# Designing a nanobody against a DUF1572 family protein

The target is a DUF1572 family protein from Caldilineaceae, possibly just one domain of it. Its binding site combines helices with neighboring loops and short strands.

Target sequence: MDVLAAAILERLTFLHDSMKTTLAALPDEAIDWSPAADVNSVAVLLTHVAGSERFWFGEKVGGISAQRDRSAEFKVLGADRIELVALLDAALGLAAQVMERLAPSDLSRPAGVAGNGAPYDVAWALQHALEHVAVHTGHVELMRQWWENRAS

Starting nanobody sequence: QVQLVETGGGSVQAGDSLTLSCAASERLSELDLLGWYRQVPGKEREPVAALEVWTGRTNYADSVEGRFTISRDNAKNTMYLRMSSLKPEDTAVYYCAASEEVGPGGSLDYWGQGTQVTVSS

This is the structural model for those sequences.
Amino acid sequence: MDVLAAAILERLTFLHDSMKTTLAALPDEAIDWSPAADVNSVAVLLTHVAGSERFWFGEKVGGISAQRDRSAEFKVLGADRIELVALLDAALGLAAQVMERLAPSDLSRPAGVAGNGAPYDVAWALQHALEHVAVHTGHVELMRQWWENRAS
Amino acid sequence: QVQLVETGGGSVQAGDSLTLSCAASERLSELDLLGWYRQVPGKEREPVAALEVWTGRTNYADSVEGRFTISRDNAKNTMYLRMSSLKPEDTAVYYCAASEEVGPGGSLDYWGQGTQVTVSS
């Protein structure tokens, strides 16, 4: 595995461990909890992170169709922690598979085209995917803190 | 499909303020990027303001920096453009826009129909 690919996968693995630790600290009733209609629950955030990882690492970098239904990620209800962990583990496993094959010469390879026609490369997709997971890892931890302080 | 509808356009005098509204058919928390563009007839549509949903970070065109403010009200599924110290050069059709994913250069997937702003000297 290339040095950059290994570093990205190490950081992604750390962020997954953080999200799973936060999830394990929550009771079942906190998983779909939200303080307001416009705030995403932990279940939504984790489902969205997994879907986003399959899209960016799997499809845009690795060429493996994600078959993603992004809108459905924001409507999830009733997922238990076993299902959420399985989604995260599958996404990380797919990312690891892609990163194992990644070569330094792949970084400048076109990875896709945005809605306005602007192209982006693998390097951009990788850094965006990692940034996205890191931001939502923070949101998941803040939701745990919010849940624990909800009665104050 | 996200539908966007602008309101609040109109005719004002130079120095006036005006606030544009953009109602979204989906929750704003489902989007990654919100923005406002404007177009003068015969010219290309140009960016005015953008808001990154996850971080709250805003960006403005140099020509409007310090005068315009993008904001949102997630409970109402509405984004805003507050325009102050308006100049005749601000006369344009204003479009709200949004994207489910951030792309290079702030690409946007969904567009409103536009609302006219006319600023007289």

Numbering runs sequentially along each chain rather than by an antibody scheme. Every structure and outcome here is computed, and none has been confirmed by experiment.

At the start, the binder's CDR1 loop lies near the target's Ala37, Arg70 and Phe74. Its CDR2 rests against a histidine-bearing helix, and its CDR3 reaches Trp56, Arg68, Arg70, Asn116, Tyr120 and Trp124. Each candidate edits the running best, initially this starting design.

1. Judge the candidate that changes glutamate 26 to tyrosine and glutamate 100 to arginine: does predicted binding drop? Yes, it drops. The binder's Glu26, in CDR1, has no consistent contact, while Glu100, in CDR3, lies against the target's Arg70 and hydrogen-bonds to it through the backbone. The candidate has no reliable pose. Placing one arginine near another may cause repulsion, but the two edits cannot be separated.

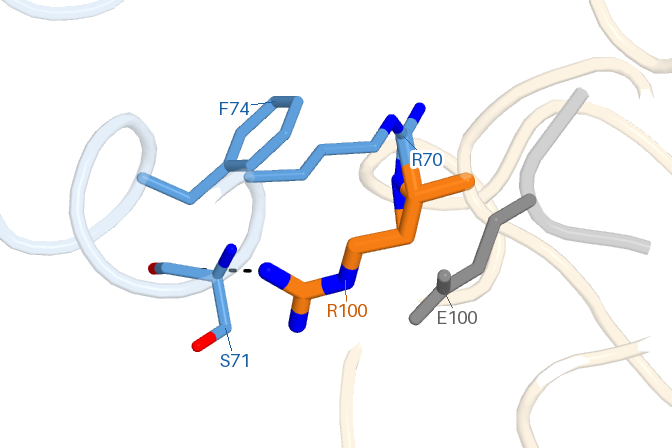
Glutamate 100 to arginine beside the target's Arg70, Ser71 and Phe74, with the old side chain gray, the new one orange and target residues blue. Only one of the repeated predictions is pictured each time, with dashes for its possible hydrogen bonds; some don't hold up in repeat predictions, and the text doesn't count them.

2. Say we engineer glutamate 100 to leucine alone: gain, loss, or no real change in predicted binding? A loss. Leucine keeps the backbone that bonds to the target's Arg70 but removes the nearby negative charge. That may matter in this setting, although no dependable pose emerges to check it. The starting design stays.

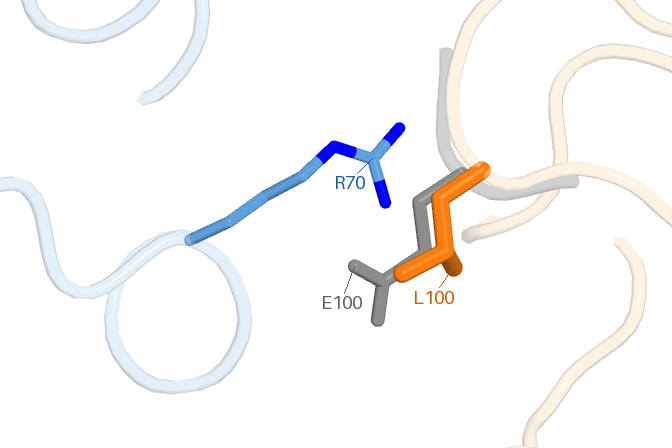
Glutamate 100 to leucine beside the target's Arg70.

3. Is the candidate with serine 29 to leucine and valine 102 to leucine predicted to be a poorer binder than the running best? No, a better one. In CDR1, Ser29 only grazes the target, whereas Leu29 nestles against its Asp38, Val39 and Asn40. In CDR3, Val102 brushes the target's Trp56, Trp124 and His128, whereas Leu102 sits firmly on His128. The larger nonpolar side chains probably fill spare room, though neither can take sole credit. Both edits are carried forward.

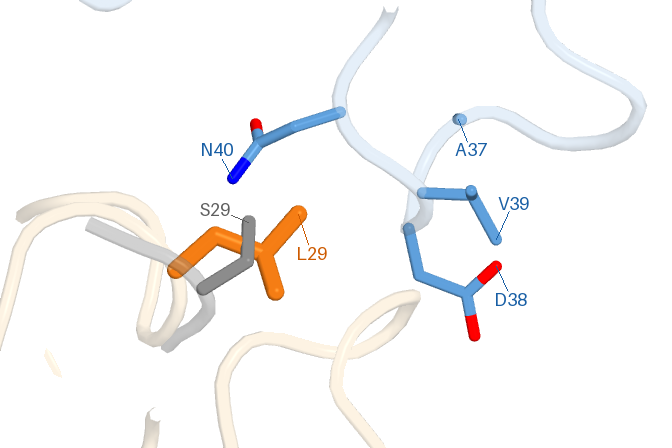
Serine 29 to leucine beside the target's Ala37, Asp38, Val39 and Asn40.

4. Before glutamate 30 to tyrosine and aspartate 32 to alanine go on the order sheet, are they expected to hurt binding? Yes, severely. In the running best, CDR1's Glu30 forms a salt bridge with the target's Lys75, touches Phe74 and makes a backbone hydrogen bond to Arg70. The binder's Asp32 pairs with Arg70's charge. The candidate cannot be placed with confidence, plausibly because it strips both acids from a positive patch.

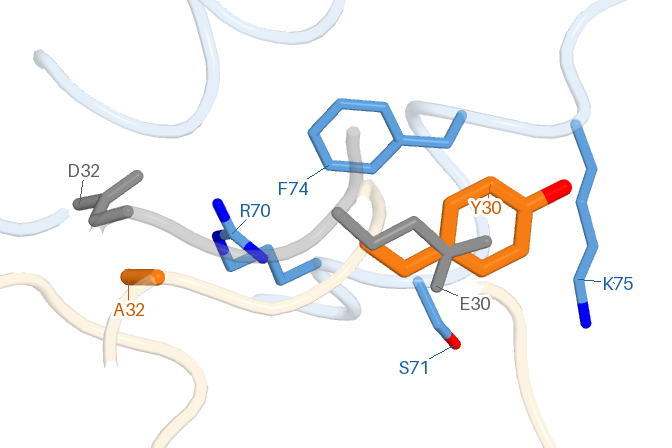
Glutamate 30 to tyrosine and aspartate 32 to alanine beside the target's Arg70, Ser71, Phe74 and Lys75.

5. Is it true that tryptophan 54 to threonine leaves predicted binding unaffected? No, it falls. CDR2's Trp54 spreads across the target's His128, Glu131, His132 and Val135, with a backbone hydrogen bond to His139. With threonine, the pose becomes uncertain. In this design, the smaller side chain may leave too much of the helix uncovered.

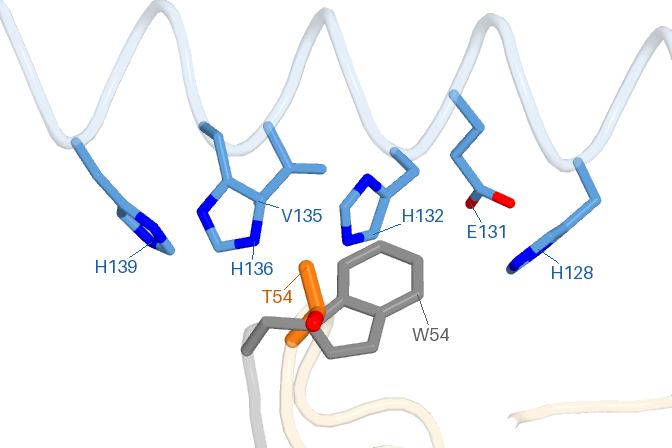
Tryptophan 54 to threonine beside the target's His128, Glu131, His132, Val135, His136 and His139.

6. Is the binder improved by leucine 31 to arginine, glutamate 101 to glutamine and leucine 102 to tryptophan? It appears not; predicted binding worsens sharply. CDR1's Leu31 skims the target's Arg70, CDR3's Glu101 forms salt bridges with Arg68 and Arg70, and Leu102 leans on His128. No trustworthy pose results. Adding a positive charge and removing a negative one near those arginines could be responsible, as could crowding by tryptophan.

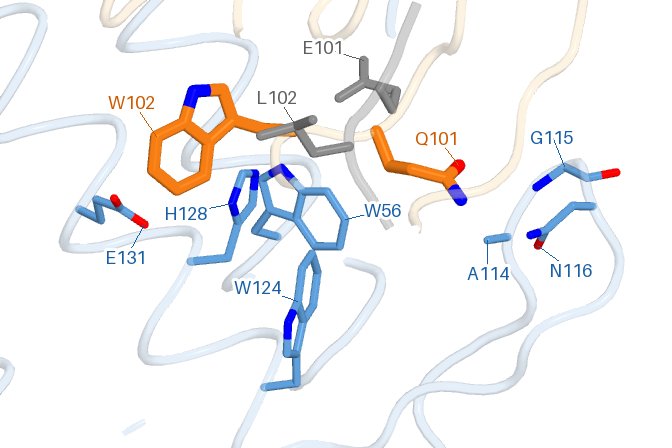
Leucine 102 to tryptophan and glutamate 101 to glutamine, laid onto the earlier design's pose near the target's Trp56, Trp124, His128 and Glu131.

7. Judge the serine 107 to alanine candidate: does modelled binding drop? No, it holds about steady. CDR3's Ser107 touches the target's Ala114 and Asn116, and alanine keeps only Asn116, suggesting that the hydroxyl matters little. The binder's Trp54 also trades the target's His128, Glu131 and His132 for Leu45 and His139. The running best is unchanged.

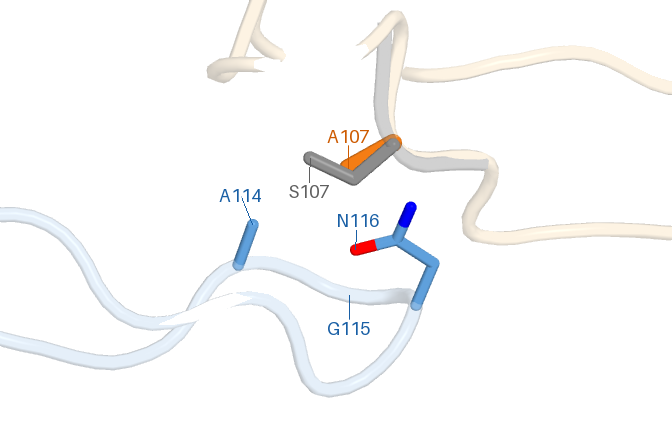
Serine 107 to alanine beside the target's Ala114, Gly115 and Asn116.

8. Say we engineer leucine 29 to arginine, threonine 55 to serine and leucine 102 to alanine: gain, loss, or no real change? A predicted loss. Arg29 keeps the target's Asp38 and hydrogen-bonds to Asn40, but gives up Val39. In CDR2, Thr55's faint touch on the target's Val135 disappears with serine. Ala102 leaves His128 and only brushes Trp56, and the binder's Glu30 loses its salt bridge to Lys75. The new hydrogen bond seems too little to offset these losses.

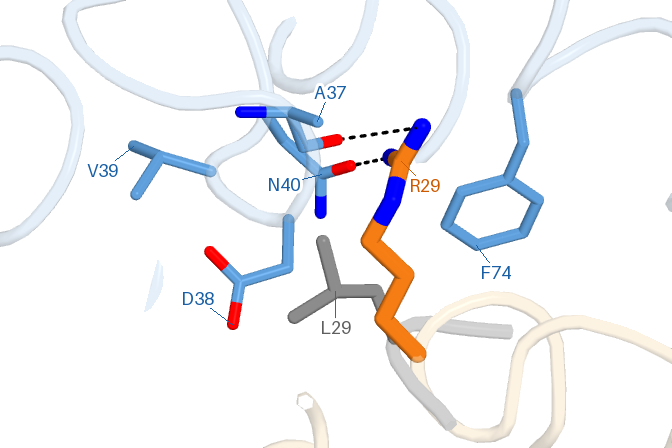
Leucine 29 to arginine beside the target's Ala37, Asp38, Val39, Asn40 and Phe74.

9. Is the candidate with leucine 31 to isoleucine, serine 107 to glutamate and leucine 108 to methionine a poorer binder than the running best? Yes, it is predicted to be far poorer. The binder's Leu31 and Leu108 only graze the target's Arg70 and Gly115, respectively, while Ser107 lies against Ala114 and Asn116. Glutamate may be too large or too charged for that spot, but without a credible pose the cause stays open.

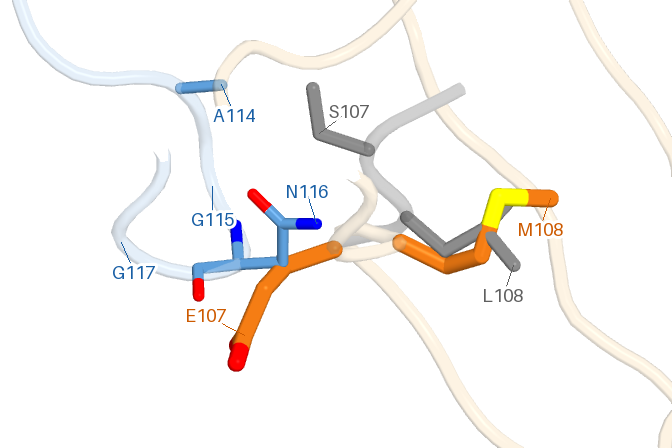
Serine 107 to glutamate and leucine 108 to methionine, laid onto the earlier design's pose near the target's Ala114, Gly115, Asn116 and Gly117.

10. Before we order leucine 29 to serine, tryptophan 54 to glutamate and leucine 102 to methionine, are they expected to hurt binding? Yes, badly. All three old side chains provide packing: Leu29 on the target's Asp38 loop, Trp54 along the His132 helix and Leu102 on His128. The candidate finds no convincing pose. Lost nonpolar surface at 29 and 54 is a plausible cause, though no edit is isolated.

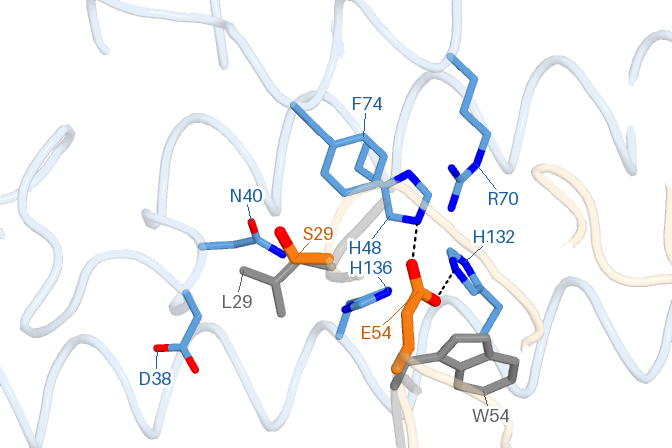
Tryptophan 54 to glutamate and leucine 29 to serine, with the target's Asp38, Asn40, His48, Arg70, Phe74, His132 and His136.

11. Is it true that glutamate 30 to leucine, glutamate 100 to glycine and glycine 103 to leucine leave predicted binding unaffected? No, it drops steeply. The edits remove Glu30's charge pairing with the target's Lys75 and Glu100's side chain beside Arg70. They also add bulk where CDR3's Gly103 just meets the target's Trp124. Any of these might explain why the pose is unresolved.

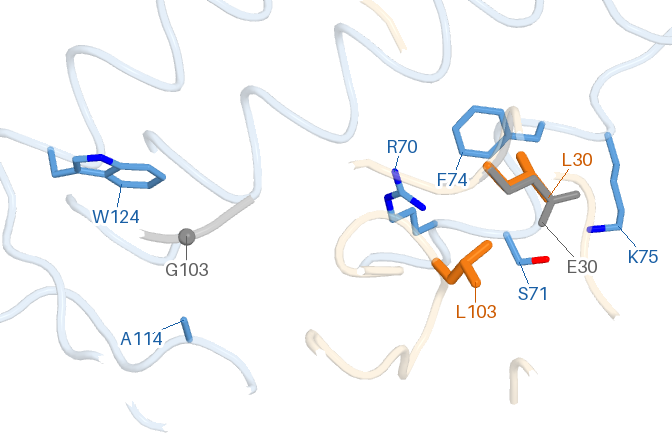
Glutamate 30 to leucine and glycine 103 to leucine, laid onto the earlier design's pose near the target's Arg70, Ser71, Phe74, Lys75, Ala114 and Trp124.

12. Is the binder improved by leucine 29 to threonine, glycine 103 to methionine and proline 104 to methionine? It appears not; computed binding is much worse. Threonine offers less surface to the target's Asp38 loop. In CDR3, Gly103 lies near the target's Trp124 and Pro104 rests on Tyr120 and Trp124. Replacing both may reshape the loop, though the new pose is too uncertain to tell.

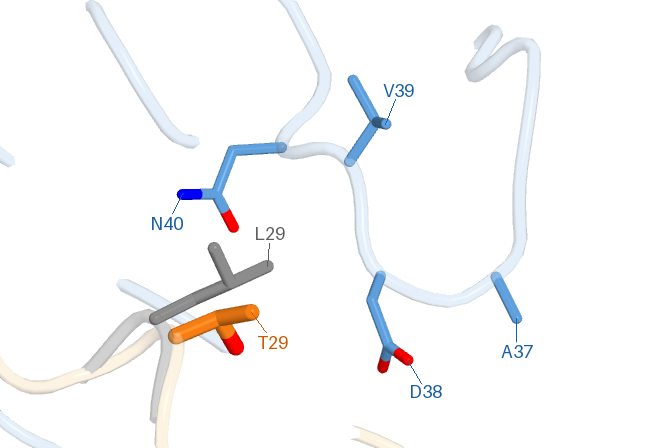
Leucine 29 to threonine beside the target's Ala37, Asp38, Val39 and Asn40.

13. Judge the candidate with leucine 102 to methionine alone: does predicted binding drop? No, it climbs. Both side chains press on the target's His128, so the contacts do not explain the gain. Methionine's flexible, unbranched chain may fit the ring more comfortably. The edit is carried forward, and it suggests that candidate 10 suffered from its other edits.

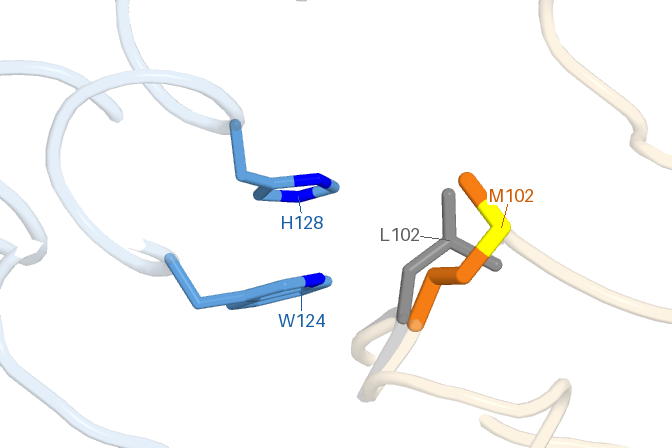
Leucine 102 to methionine beside the target's Trp124 and His128.

14. Say we engineer tryptophan 54 to threonine, glutamate 100 to leucine and proline 104 to arginine: gain, loss, or no real change? A large predicted gain. The pose shifts. Arg104 leaves proline's place on the target's Tyr120 and Trp124 to lie against Phe55 and form a salt bridge with Glu59. Thr54 keeps His132 and Val135, exchanging His128 for His136, and Leu100 retains the backbone bond to Arg70. The binder's Thr55 and Arg57 now engage the target's Glu131, and Asp32 gains packing against Arg70, although Glu101 loses its salt bridge there. Thr54 and Leu100 each fared worse alone in earlier designs, so they probably depend on this new setting. Arg104 is never tested alone, so the credit goes to the combination, which is carried forward.

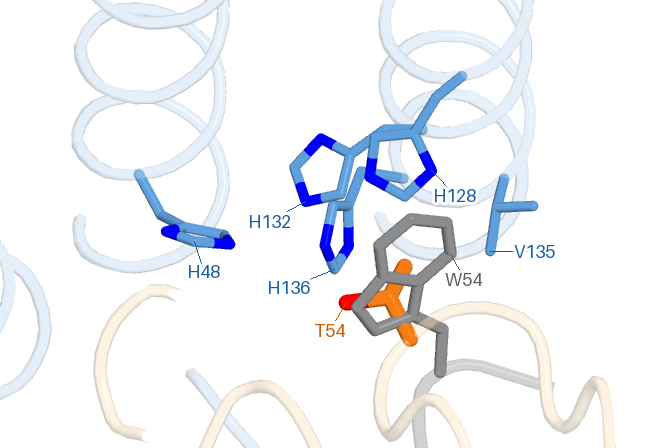
Tryptophan 54 to threonine beside the target's His48, His128, His132, Val135 and His136.

15. Is the candidate with threonine 54 to isoleucine and glycine 105 to tyrosine predicted to be a poorer binder than the running best? Yes, far poorer. Thr54 fits against the target's His132, Val135 and His136, and CDR3's Gly105 makes a backbone-to-backbone hydrogen bond with Val113. No reliable pose remains. Isoleucine may suit the histidines less well, or tyrosine may disrupt the close backbone approach that glycine allows.

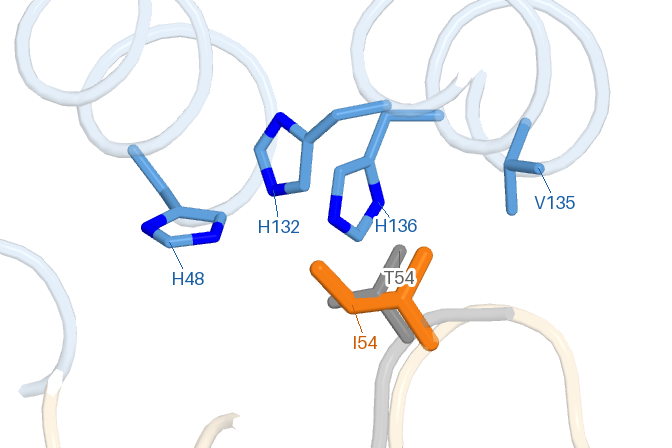
Threonine 54 to isoleucine beside the target's His48, His132, Val135 and His136.

The overall best is candidate 14, which has a confidently modelled interface and is predicted to bind far better than the start. It carries Leu29, Thr54, Leu100, Met102 and Arg104.

Final nanobody sequence: QVQLVETGGGSVQAGDSLTLSCAASERLLELDLLGWYRQVPGKEREPVAALEVTTGRTNYADSVEGRFTISRDNAKNTMYLRMSSLKPEDTAVYYCAASLEMGRGGSLDYWGQGTQVTVSS

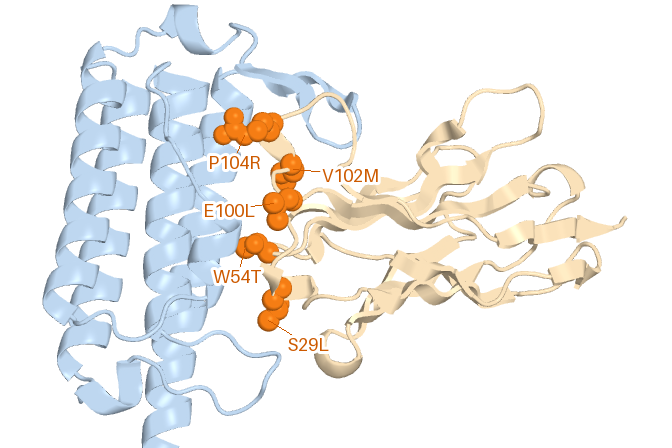
The whole final complex, with the target pale blue, the binder pale orange and the side chains that differ from the start as orange spheres.

The predictions favor a CDR1 with acids at 30 and 32, facing the target's Lys75 and Arg70, and leucine at 29 against the Asp38 loop. In CDR3, they favor methionine at 102 on the target's His128, with glycines at 103 and 105, whose backbones bond to Tyr120 and Val113. Arginine at 104, reaching the target's Phe55 and Glu59, is favored together with leucine at 100 and a compact threonine at 54 against His132, Val135 and His136. In that pose, the binder's Arg57 complements the target's Glu131.

The predictions argue against adopting Thr54 or Leu100 alone. Other changes to avoid, all tested only in combinations, are removing the CDR1 acids, adding positive charge near the target's Arg70, shrinking binder positions 29 or 102, and putting bulky side chains in place of the glycines at 103 and 105.